The target was acylphosphatase from Bacteroidota: MKHLNIIITGKVQGVGFRETTKIIANQMMVTGFVRNEKDGSVYIEAEGENVFLEEFVNWCHEGPDRSRVENVAVSDGEVKNYRNFEILRK

The starting antibody Fv, with heavy (HC) and light (LC) chains each numbered sequentially: VH: QVQLVQSGAEVKKPGSSVKVSCKASGGTFRNYKYHWVRQAPGQGLEWMGGILPFHDSEDYNQRFKGRVTITADESTSTAYMELSSLRSEDTAVYYCARNLSMFTSSREIAYWGQGTLVTVSS VL: DIVMTQTPLSLSVTPGQPASISCRSSQSLPVRAGRIRLHWYLQKPGQSPQLLIYFASKRASGVPDRFSGSGSGTDFTLKISRVEAEDVGVYYCMQDDQLPPTFGQGTKLEIK

Computed backbone of the complex, before any changes:
């Protein structure tokens, strides 16, 4: 069980990123959340087993159709034991 | 197991249209991008267009100048490609293919149908 | 459109020997999020194409490790460390950085 903080930049908002990320996360048993940031980036906190988290990060690098991912910044964090994966509208 | 099964070979006259079907299995149909790629006899590969049913979004190669229409039917898990105003130069094997990963903007085309020969002759 | 130019167009290789296929793009293919959108396919005689290498260097599932891809900018290479009889067919590179994605003209590999 690990916790990752993920910042995704590029043409990444308004392209279905949050909705498709939730589907991918559920299939990989990844918990946490995804949200849009005011600076145009997508922010994700993701928790799960190493193998599935690696696959999940690979998704973040590819991004959904209509997106153009320019950079993915990943850092470790403390496990918060999220129970599901949610889209936050904040 | 991913499978893409295409409709059978067709013989067409110049000026007519052809519609090729591609039935997909082995995944959630609407979540993957489906591509159409053709290969004229003895020639290389040419991408024609693609569709992601999840967004009902299509991209086309402008070389075909609006002669190609790509659609998908989620209820039957089937993608279609229609090419109109056929010319003898359109004689080719037409492949449907599916992306490796769901939803992605990239086009690592991993799974291919068996191909459909379309012959355009008088 | 980005033109992809392969060399050689044909090569004949003794089994067990290495092979190298070059692919050159008419425009530089940039690194985006650590990836270059350049892929390689093999079409064996009488078969549909199959994905060999994606993102310039990643092997597709089931592809033997004797296949490797490398390159950046405009110059990309597919290498087969030891050619086997099952490797015969036509090899294509493809860029998908810009619409429309485009293929190279193909390199036919034969066994001597």
């Amino acid at each position: 069980m690990k916790h990752l903080n993920i910042i995704i930049t590029g043409k990444v908002q308004g392209v279905g990123f949050r909705e498709t990320t939730k589907i991918i996360a559920n299939q990989m048993m990844v918990t946490g959340f995804v949200r849009n940031e005011k600076d145009g980036s997508v922010y994700i906190e993701a928790e799960g087993e190493n193998v599935f988290l690696e696959e999940f990060v690979n998704w973040c690098h590819e991004g959904p159709d209509r997106s153009r991912v320019e950079n993915v910044a990943v850092s470790d964090g403390e496990v918060k034991n999220y129970r599901n994966f949610e889209i936050l509208r904040k | 197991q991913v499978q893409l099964v295409q409709s059978g070979a067709e013989v067409k006259k110049p000026g007519s249209s052809v519609k090729v079907s591609c039935k997909a299995s082995g995944g959630t149909f609407r979540n993957y991008k489906y591509h159409w790629v053709r290969q004229a006899p003895g020639q290389g590969l040419e991408w024609m267009g693609g569709i992601l049913p999840f967004h009902d979004s299509e991209d086309y190669n402008q070389r075909f100048k609006g002669r190609v229409t790509i659609t998908a039917d989620e209820s039957t898990s089937t993608a279609y490609m229609e090419l109109s105003s056929l010319r003898s130069e359109d004689t080719a094997v037409y492949y449907c293919a599916r992306n490796l990963s769901m939803f992605t903007s990239s086009r690592e085309i991993a799974y291919w149908g068996q191909g459909t020969l379309v012959t355009v002759s008088s | 459109d980005i033109v992809m130019t392969q060399t050689p167009l044909s090569l004949s290789v003794t089994p067990g020997q290495p092979a190298s296929i070059s692919c050159r793009s008419s425009q530089s293919l940039p690194v985006r999020a650590g990836r270059i959108r350049l892929h390689w396919y093999l079409q064996k005689p009488g078969q549909s194409p199959q994905l060999l290498i994606y993102f310039a260097s990643k092997r597709a599932s089931g592809v033997p490790d004797r296949f490797s891809g490398s390159g950046s900018g405009t110059d990309f290479t597919l290498k087969i460390s030891r050619v086997e009889a099952e490797d015969v067919g036509v090899y294509y590179c493809m860029q998908d950085d810009q619409l429309p994605p485009t293929f190279g003209q193909g390199t036919k590999l034969e066994i001597k």

All structures and binding outcomes here were computed, and none was tested experimentally.

## Round 1: HC K33L

With HC K33L, the modelled complex seemed much more loosely bound than the starting one. In CDR-H1, K33 had rested against target D65 and formed a salt bridge with it. Leucine kept a hydrocarbon chain but had no charge to offer the aspartate, which probably explained the loss. The variant could not be placed reliably on the target, and the starting sequence remained the working design.

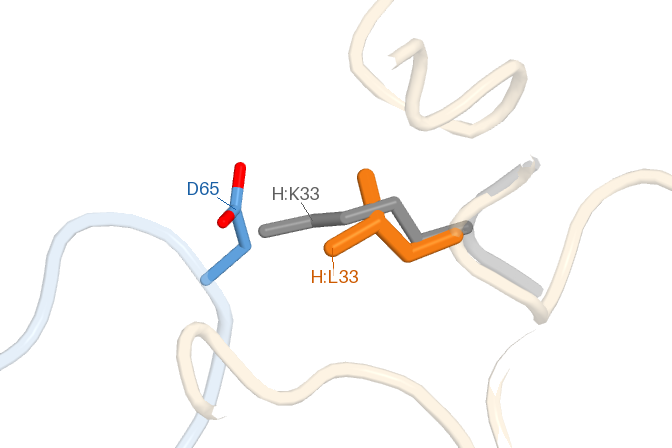
HC K33L overlaid on the earlier pose near target D65, with the old side chain gray, the new one orange and target residues blue. These views use one predicted model apiece and draw its polar contacts as dashes; the description keeps to bonds found in a majority of the models.

## Round 2: HC F103G

Relative to the working design, HC F103G was predicted to strongly disfavor complex formation. This CDR-H3 phenylalanine had lain against target T20, I23, I24, W59 and P64, while its backbone hydrogen-bonded to that of target D65. No dependable pose emerged, but glycine presumably left that largely hydrophobic patch uncovered and made the loop more flexible. The mutation was dropped.

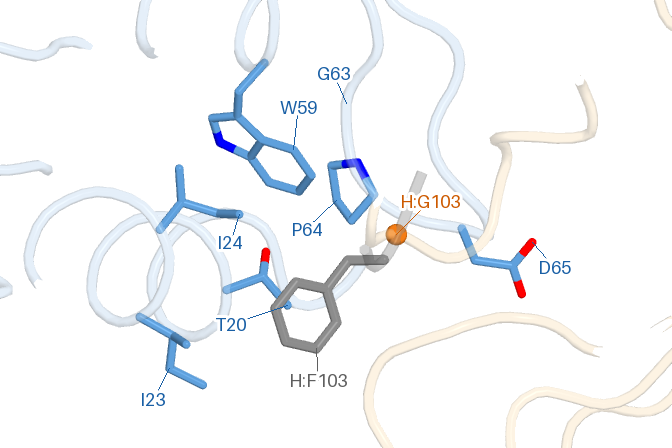
HC F103G overlaid on the earlier pose, with target T20, I23, I24, W59, P64 and D65.

## Round 3: HC T104Y

Against the target, the HC T104Y variant performed far worse in the prediction than the working design. T104, in CDR-H3, had made hydrogen bonds to target E62 and the backbone of target G63. Tyrosine also carries a hydroxyl, but at the end of a bulky ring, probably too far out to serve the same partners. Its contacts were uncertain, and threonine stayed.

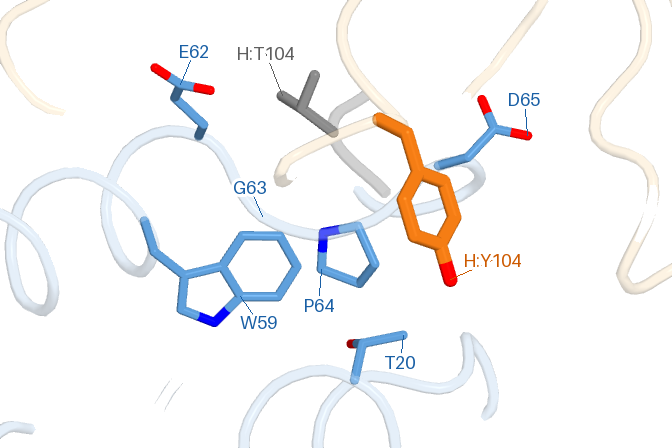
HC T104Y superimposed on the earlier pose, among target T20, W59 and E62 through D65.

## Round 4: HC H55D

Predicted binding deteriorated after HC H55D. The CDR-H2 histidine had only grazed target V15 and G16, and the variant had no trustworthy pose, so the contacts did not explain the result well. Bringing a carboxylate beside uncharged residues may have carried a desolvation cost. The working design kept H55.

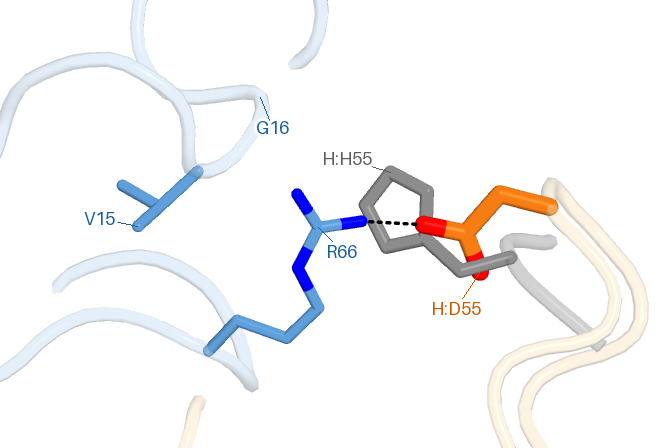
HC H55D beside target V15, G16 and R66.

## Round 5: HC K33A

According to the prediction, the HC K33A variant bound far worse than the working design. Alanine could not supply the salt bridge to target D65 and offered little for packing, and the binding geometry was unresolved. Since a small and a larger nonpolar replacement both fared badly, the positive charge looked like the important feature. Lysine was retained.

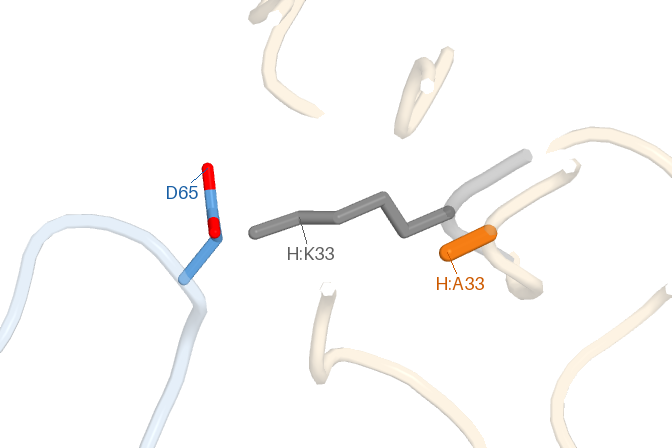
HC K33A with target D65.

## Round 6: HC F103N

With HC F103N, the complex was predicted to be more loosely bound. Asparagine put a short polar amide in place of the ring that had covered target T20, I23, I24, W59 and P64. Its placement was unclear, but an amide would be a poor match for those mostly nonpolar surfaces. It was not carried forward.

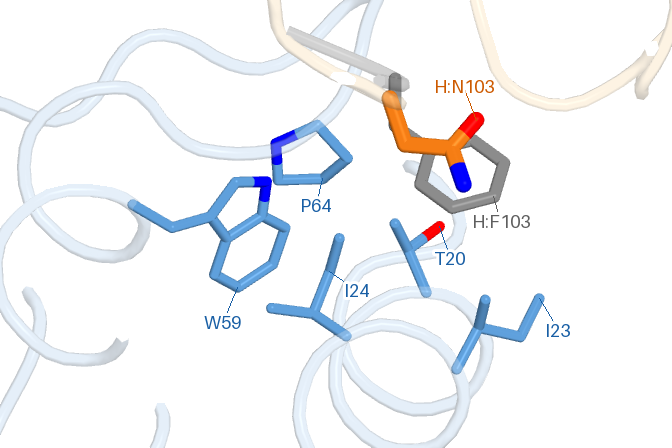
HC F103N with target T20, I23, I24, W59 and P64.

## Round 7: HC S105Y

Compared with the working design, HC S105Y seemed to greatly disfavor complex formation in the model. S105 had held CDR-H3 close to the target's main chain, hydrogen-bonding to the backbone of E62 and pairing its own backbone with that of G63. Such a close approach probably left little room for an aromatic ring, though there was no reliable pose to confirm it. Serine stayed.

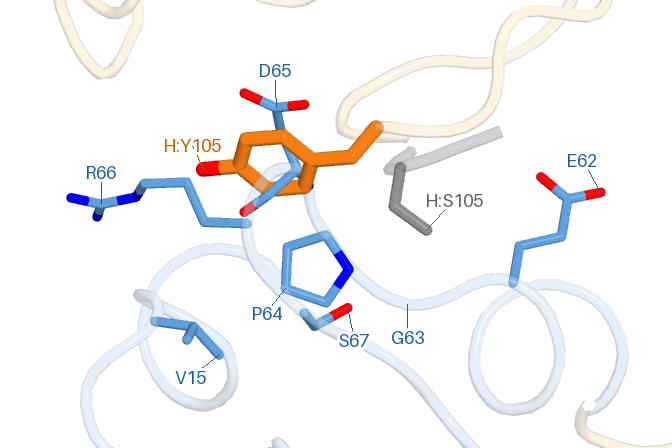
HC S105Y laid onto the earlier pose, with target V15 and E62 through S67.

## Round 8: HC N31F

The HC N31F variant was predicted to perform better against the target than the working design. In CDR-H1, asparagine had only brushed target I23, whereas phenylalanine packed against it. The larger nonpolar face likely covered more of this helical isoleucine, extending the hydrophobic contact already made by HC F54 and F103. N31F joined the working design.

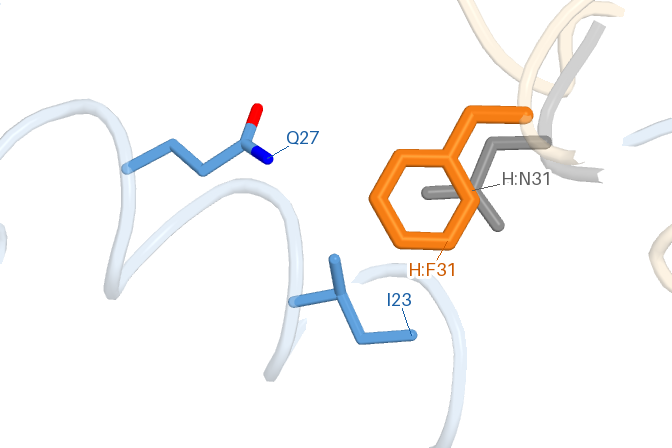
HC N31F next to target I23 and Q27.

## Round 9: HC S106Y

Computed binding weakened after HC S106Y. In the current working design, this CDR-H3 serine hydrogen-bonded to target E62. The tyrosine variant could not be positioned with confidence, but its much longer side chain plausibly moved the hydroxyl out of range of the carboxylate. The mutation was set aside.

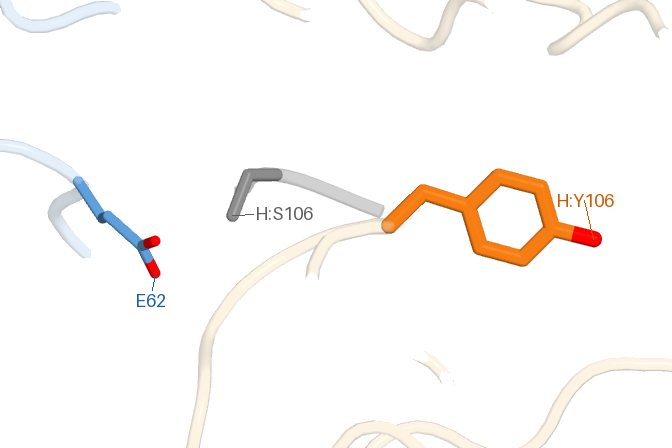
HC S106Y with target E62.

## Round 10: HC F103L

The prediction had the HC F103L variant binding far better than the working design. Leucine preserved the packing against target T20, I23 and I24, while the backbone at this position exchanged its hydrogen bond with the main chain of target D65 for one with target W59.

A smaller, branched hydrophobe may have fitted the helical surface more comfortably and let the loop settle differently. Unlike glycine or asparagine, it still supplied substantial nonpolar surface. F103L was carried forward alongside N31F.

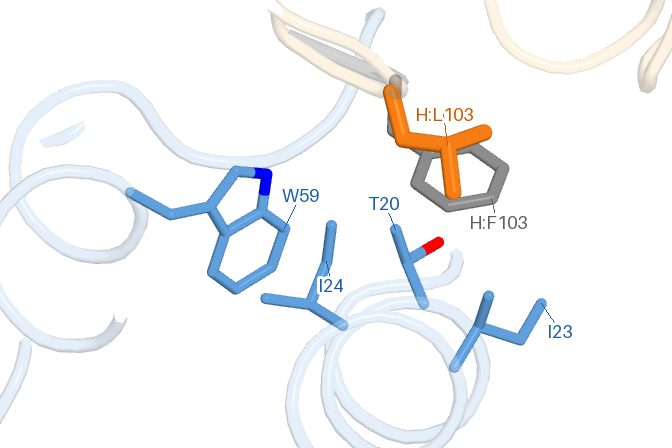
HC F103L among target T20, I23, I24 and W59.

## Round 11: HC S105T

With HC S105T, the modelled complex seemed less tightly bound. Threonine kept the backbone pairing with target G63 and leaned against target D65, but lost serine's hydrogen bond to the target E62 backbone. HC K33 also stopped packing against D65.

New hydrogen bonds ran from HC S101 to target E62, from the HC M102 backbone to target W59, and from HC T104 to the target G63 backbone. They apparently did not compensate, suggesting that even an extra methyl group disturbed this spot. S105 was kept.

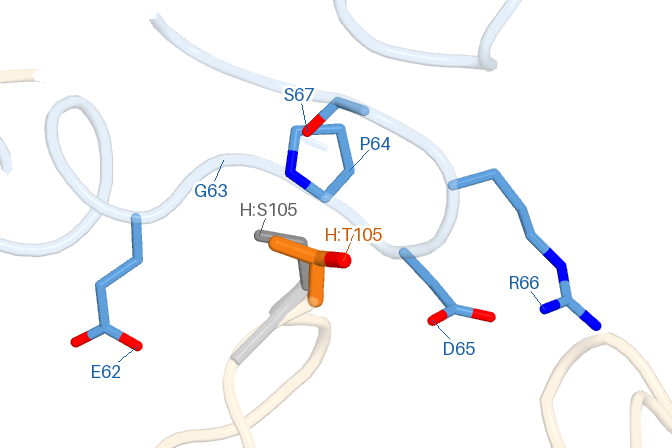
HC S105T along target residues E62 through S67.

## Round 12: HC D59T

Relative to the working design, HC D59T was expected to strongly disfavor complex formation. This CDR-H2 aspartate had sat near the like charge of target D65, but it had also formed a salt bridge with target R66. Threonine made no persistent target contact, although HC S105 gained packing against D65. Losing the bridge seemingly cost much more than relieving the repulsion returned, and D59 remained.

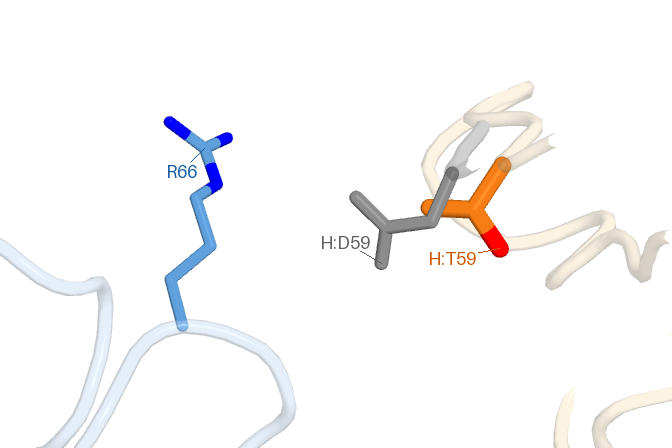
HC D59T with target R66.

## Round 13: HC S101K

Against the target, the HC S101K variant performed about on par with the working design in the model. The CDR-H3 serine had scarcely reached target E62, while lysine formed a salt bridge with it. The cost of desolvating and ordering a long, flexible side chain may have cancelled the attraction. The mutation was not adopted.

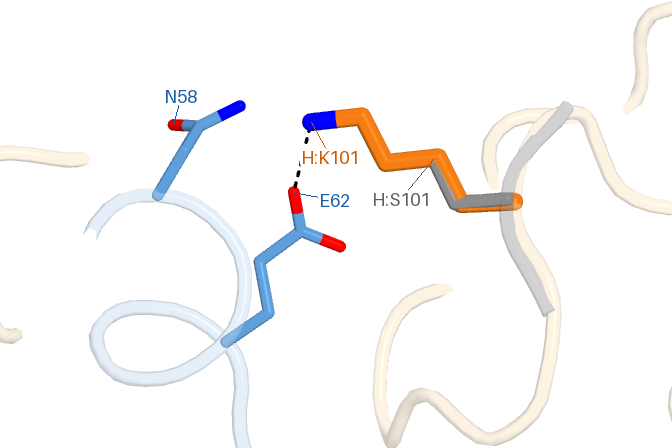
HC S101K near target N58 and E62.

## Round 14: HC L103Y

Predicted binding deteriorated sharply after HC L103Y. Leucine had nestled against target T20, I23 and I24, with a backbone hydrogen bond to target W59, whereas tyrosine yielded no credible pose. It restored aromatic bulk and added a hydroxyl, probably making it both too large and too polar for the patch. Leucine stayed.

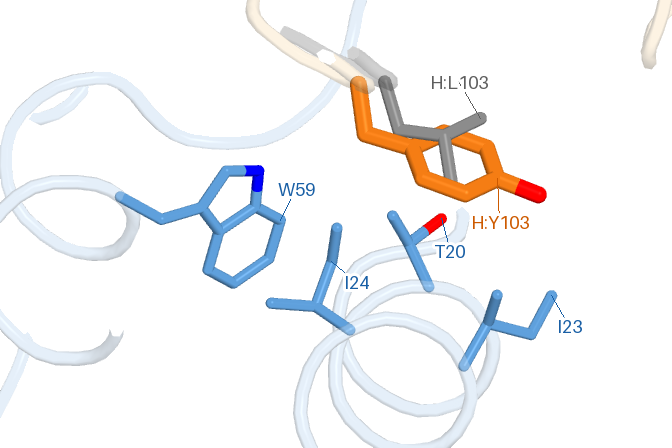
HC L103Y with target T20, I23, I24 and W59.

## Round 15: HC T104M

According to the prediction, the HC T104M variant bound much worse than the working design. Threonine had both touched and hydrogen-bonded to target E62. Methionine packed against E62 and target W59 but gave up the hydrogen bond.

Elsewhere, LC R37 gained a salt bridge to E62, and HC E108 no longer sat close to that like charge. As these seemingly helpful shifts did not rescue the variant, and tyrosine had also fared badly, a compact hydroxyl-bearing residue appeared important here. T104 was retained.

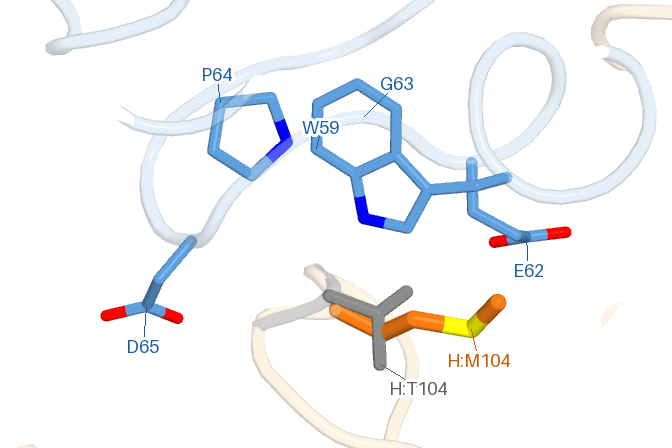
HC T104M with target W59 and E62 through D65.

## Round 16: HC M102I

With HC M102I, the computed complex seemed more loosely bound. Methionine in CDR-H3 had spanned target I24 and Q27, while isoleucine touched only I24. The shorter, beta-branched side chain probably lacked the reach to follow the helix to its next turn, despite being hydrophobic. The working design kept methionine.

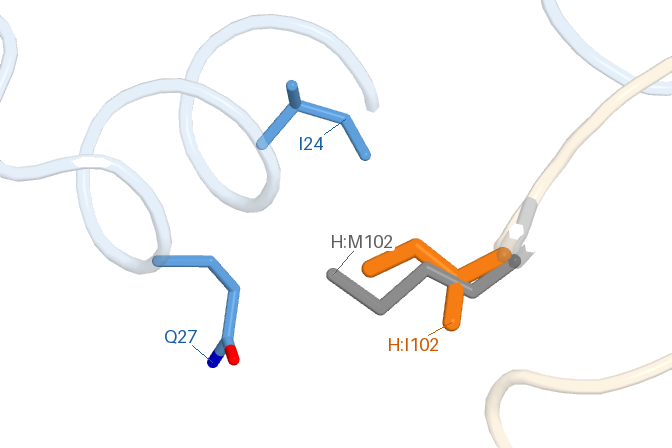
HC M102I beside target I24 and Q27.

## Round 17: HC E108K

Relative to the working design, HC E108K was predicted to favor complex formation. The CDR-H3 glutamate had placed a negative charge near target E62, and lysine replaced that pairing with a salt bridge. HC K33 lost its packing against target D65, as did HC T104 against E62, but both kept their polar bonds.

Unlike S101K, this mutation removed a repulsion as well as adding an attraction, which may explain the different outcomes. E108K entered the working design.

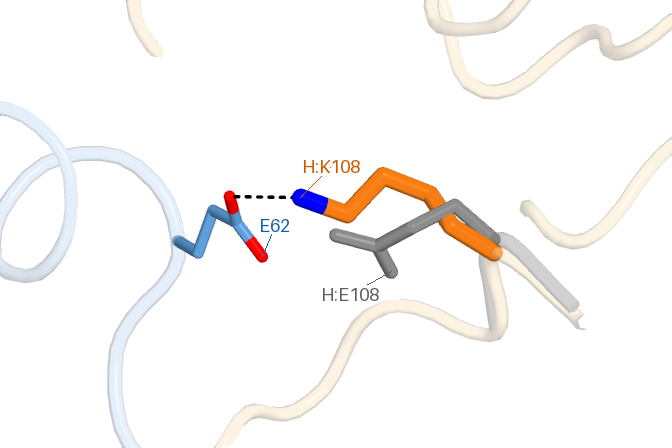
HC E108K with target E62.

## Round 18: HC L103F

The HC L103F variant performed worse against the target than the working design in the prediction. Phenylalanine still contacted target T20, I23 and I24, but its backbone hydrogen bond switched from target W59 back to target D65. Packing returned between HC K33 and D65 and between HC T104 and target E62, and the HC M102 backbone bonded to W59.

Those added contacts did not account for the decline, but the result agreed with round 10 in suggesting that leucine fitted better. L103 was kept.

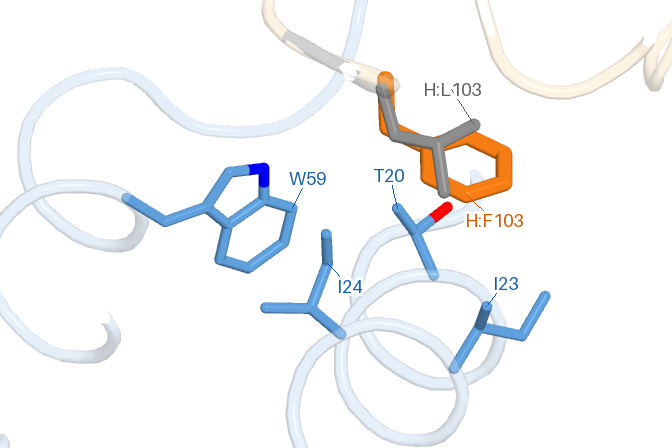
HC L103F among target T20, I23, I24 and W59.

## The final design and what the target favored

The best design carried HC N31F, F103L and E108K, and was predicted to bind far better than the start, with a confidently modelled interface.

Its sequence was: VH: QVQLVQSGAEVKKPGSSVKVSCKASGGTFRFYKYHWVRQAPGQGLEWMGGILPFHDSEDYNQRFKGRVTITADESTSTAYMELSSLRSEDTAVYYCARNLSMLTSSRKIAYWGQGTLVTVSS VL: DIVMTQTPLSLSVTPGQPASISCRSSQSLPVRAGRIRLHWYLQKPGQSPQLLIYFASKRASGVPDRFSGSGSGTDFTLKISRVEAEDVGVYYCMQDDQLPPTFGQGTKLEIK

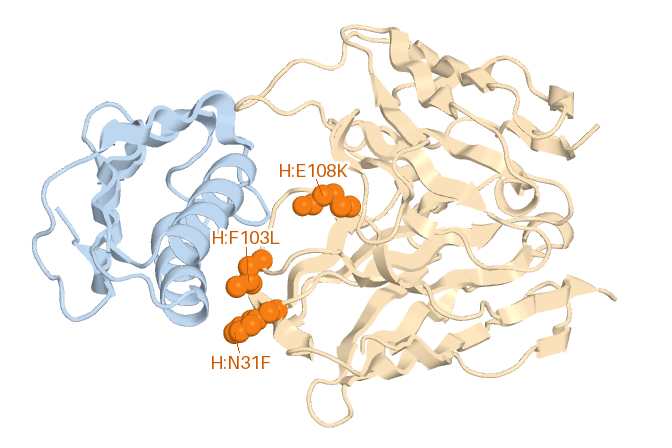
The whole final complex, with the target pale blue, the binder pale orange and side chains that differ from the start as orange spheres.

On the helical patch formed by target T20, I23 and I24, the predictions favored hydrophobic side chains of particular shapes: phenylalanine at HC 31, a long, flexible methionine at HC 102 and, above all, leucine at HC 103. Phenylalanine was less suitable at 103, and glycine, asparagine and tyrosine were all disfavored.

Around target E62 and G63, they favored small hydroxyl-bearing residues at HC 104, 105 and 106, with lysine in place of glutamate at HC 108. Target D65 and R66 called for complementary charges, supplied by HC K33 and D59. HC L52 and F54 added packing, while LC R32, A33, R35 and F55 covered target N58, H61, E62 and the strand from R68 to N71, though none of these binder positions was varied.

The predictions argued against enlarging HC 104 through 106, shortening HC 102, putting aspartate at HC 55, or neutralizing HC 33 or 59. A charge change paid off where it turned a repulsion into a salt bridge, whereas simply adding a bridge at HC 101 brought no clear predicted gain.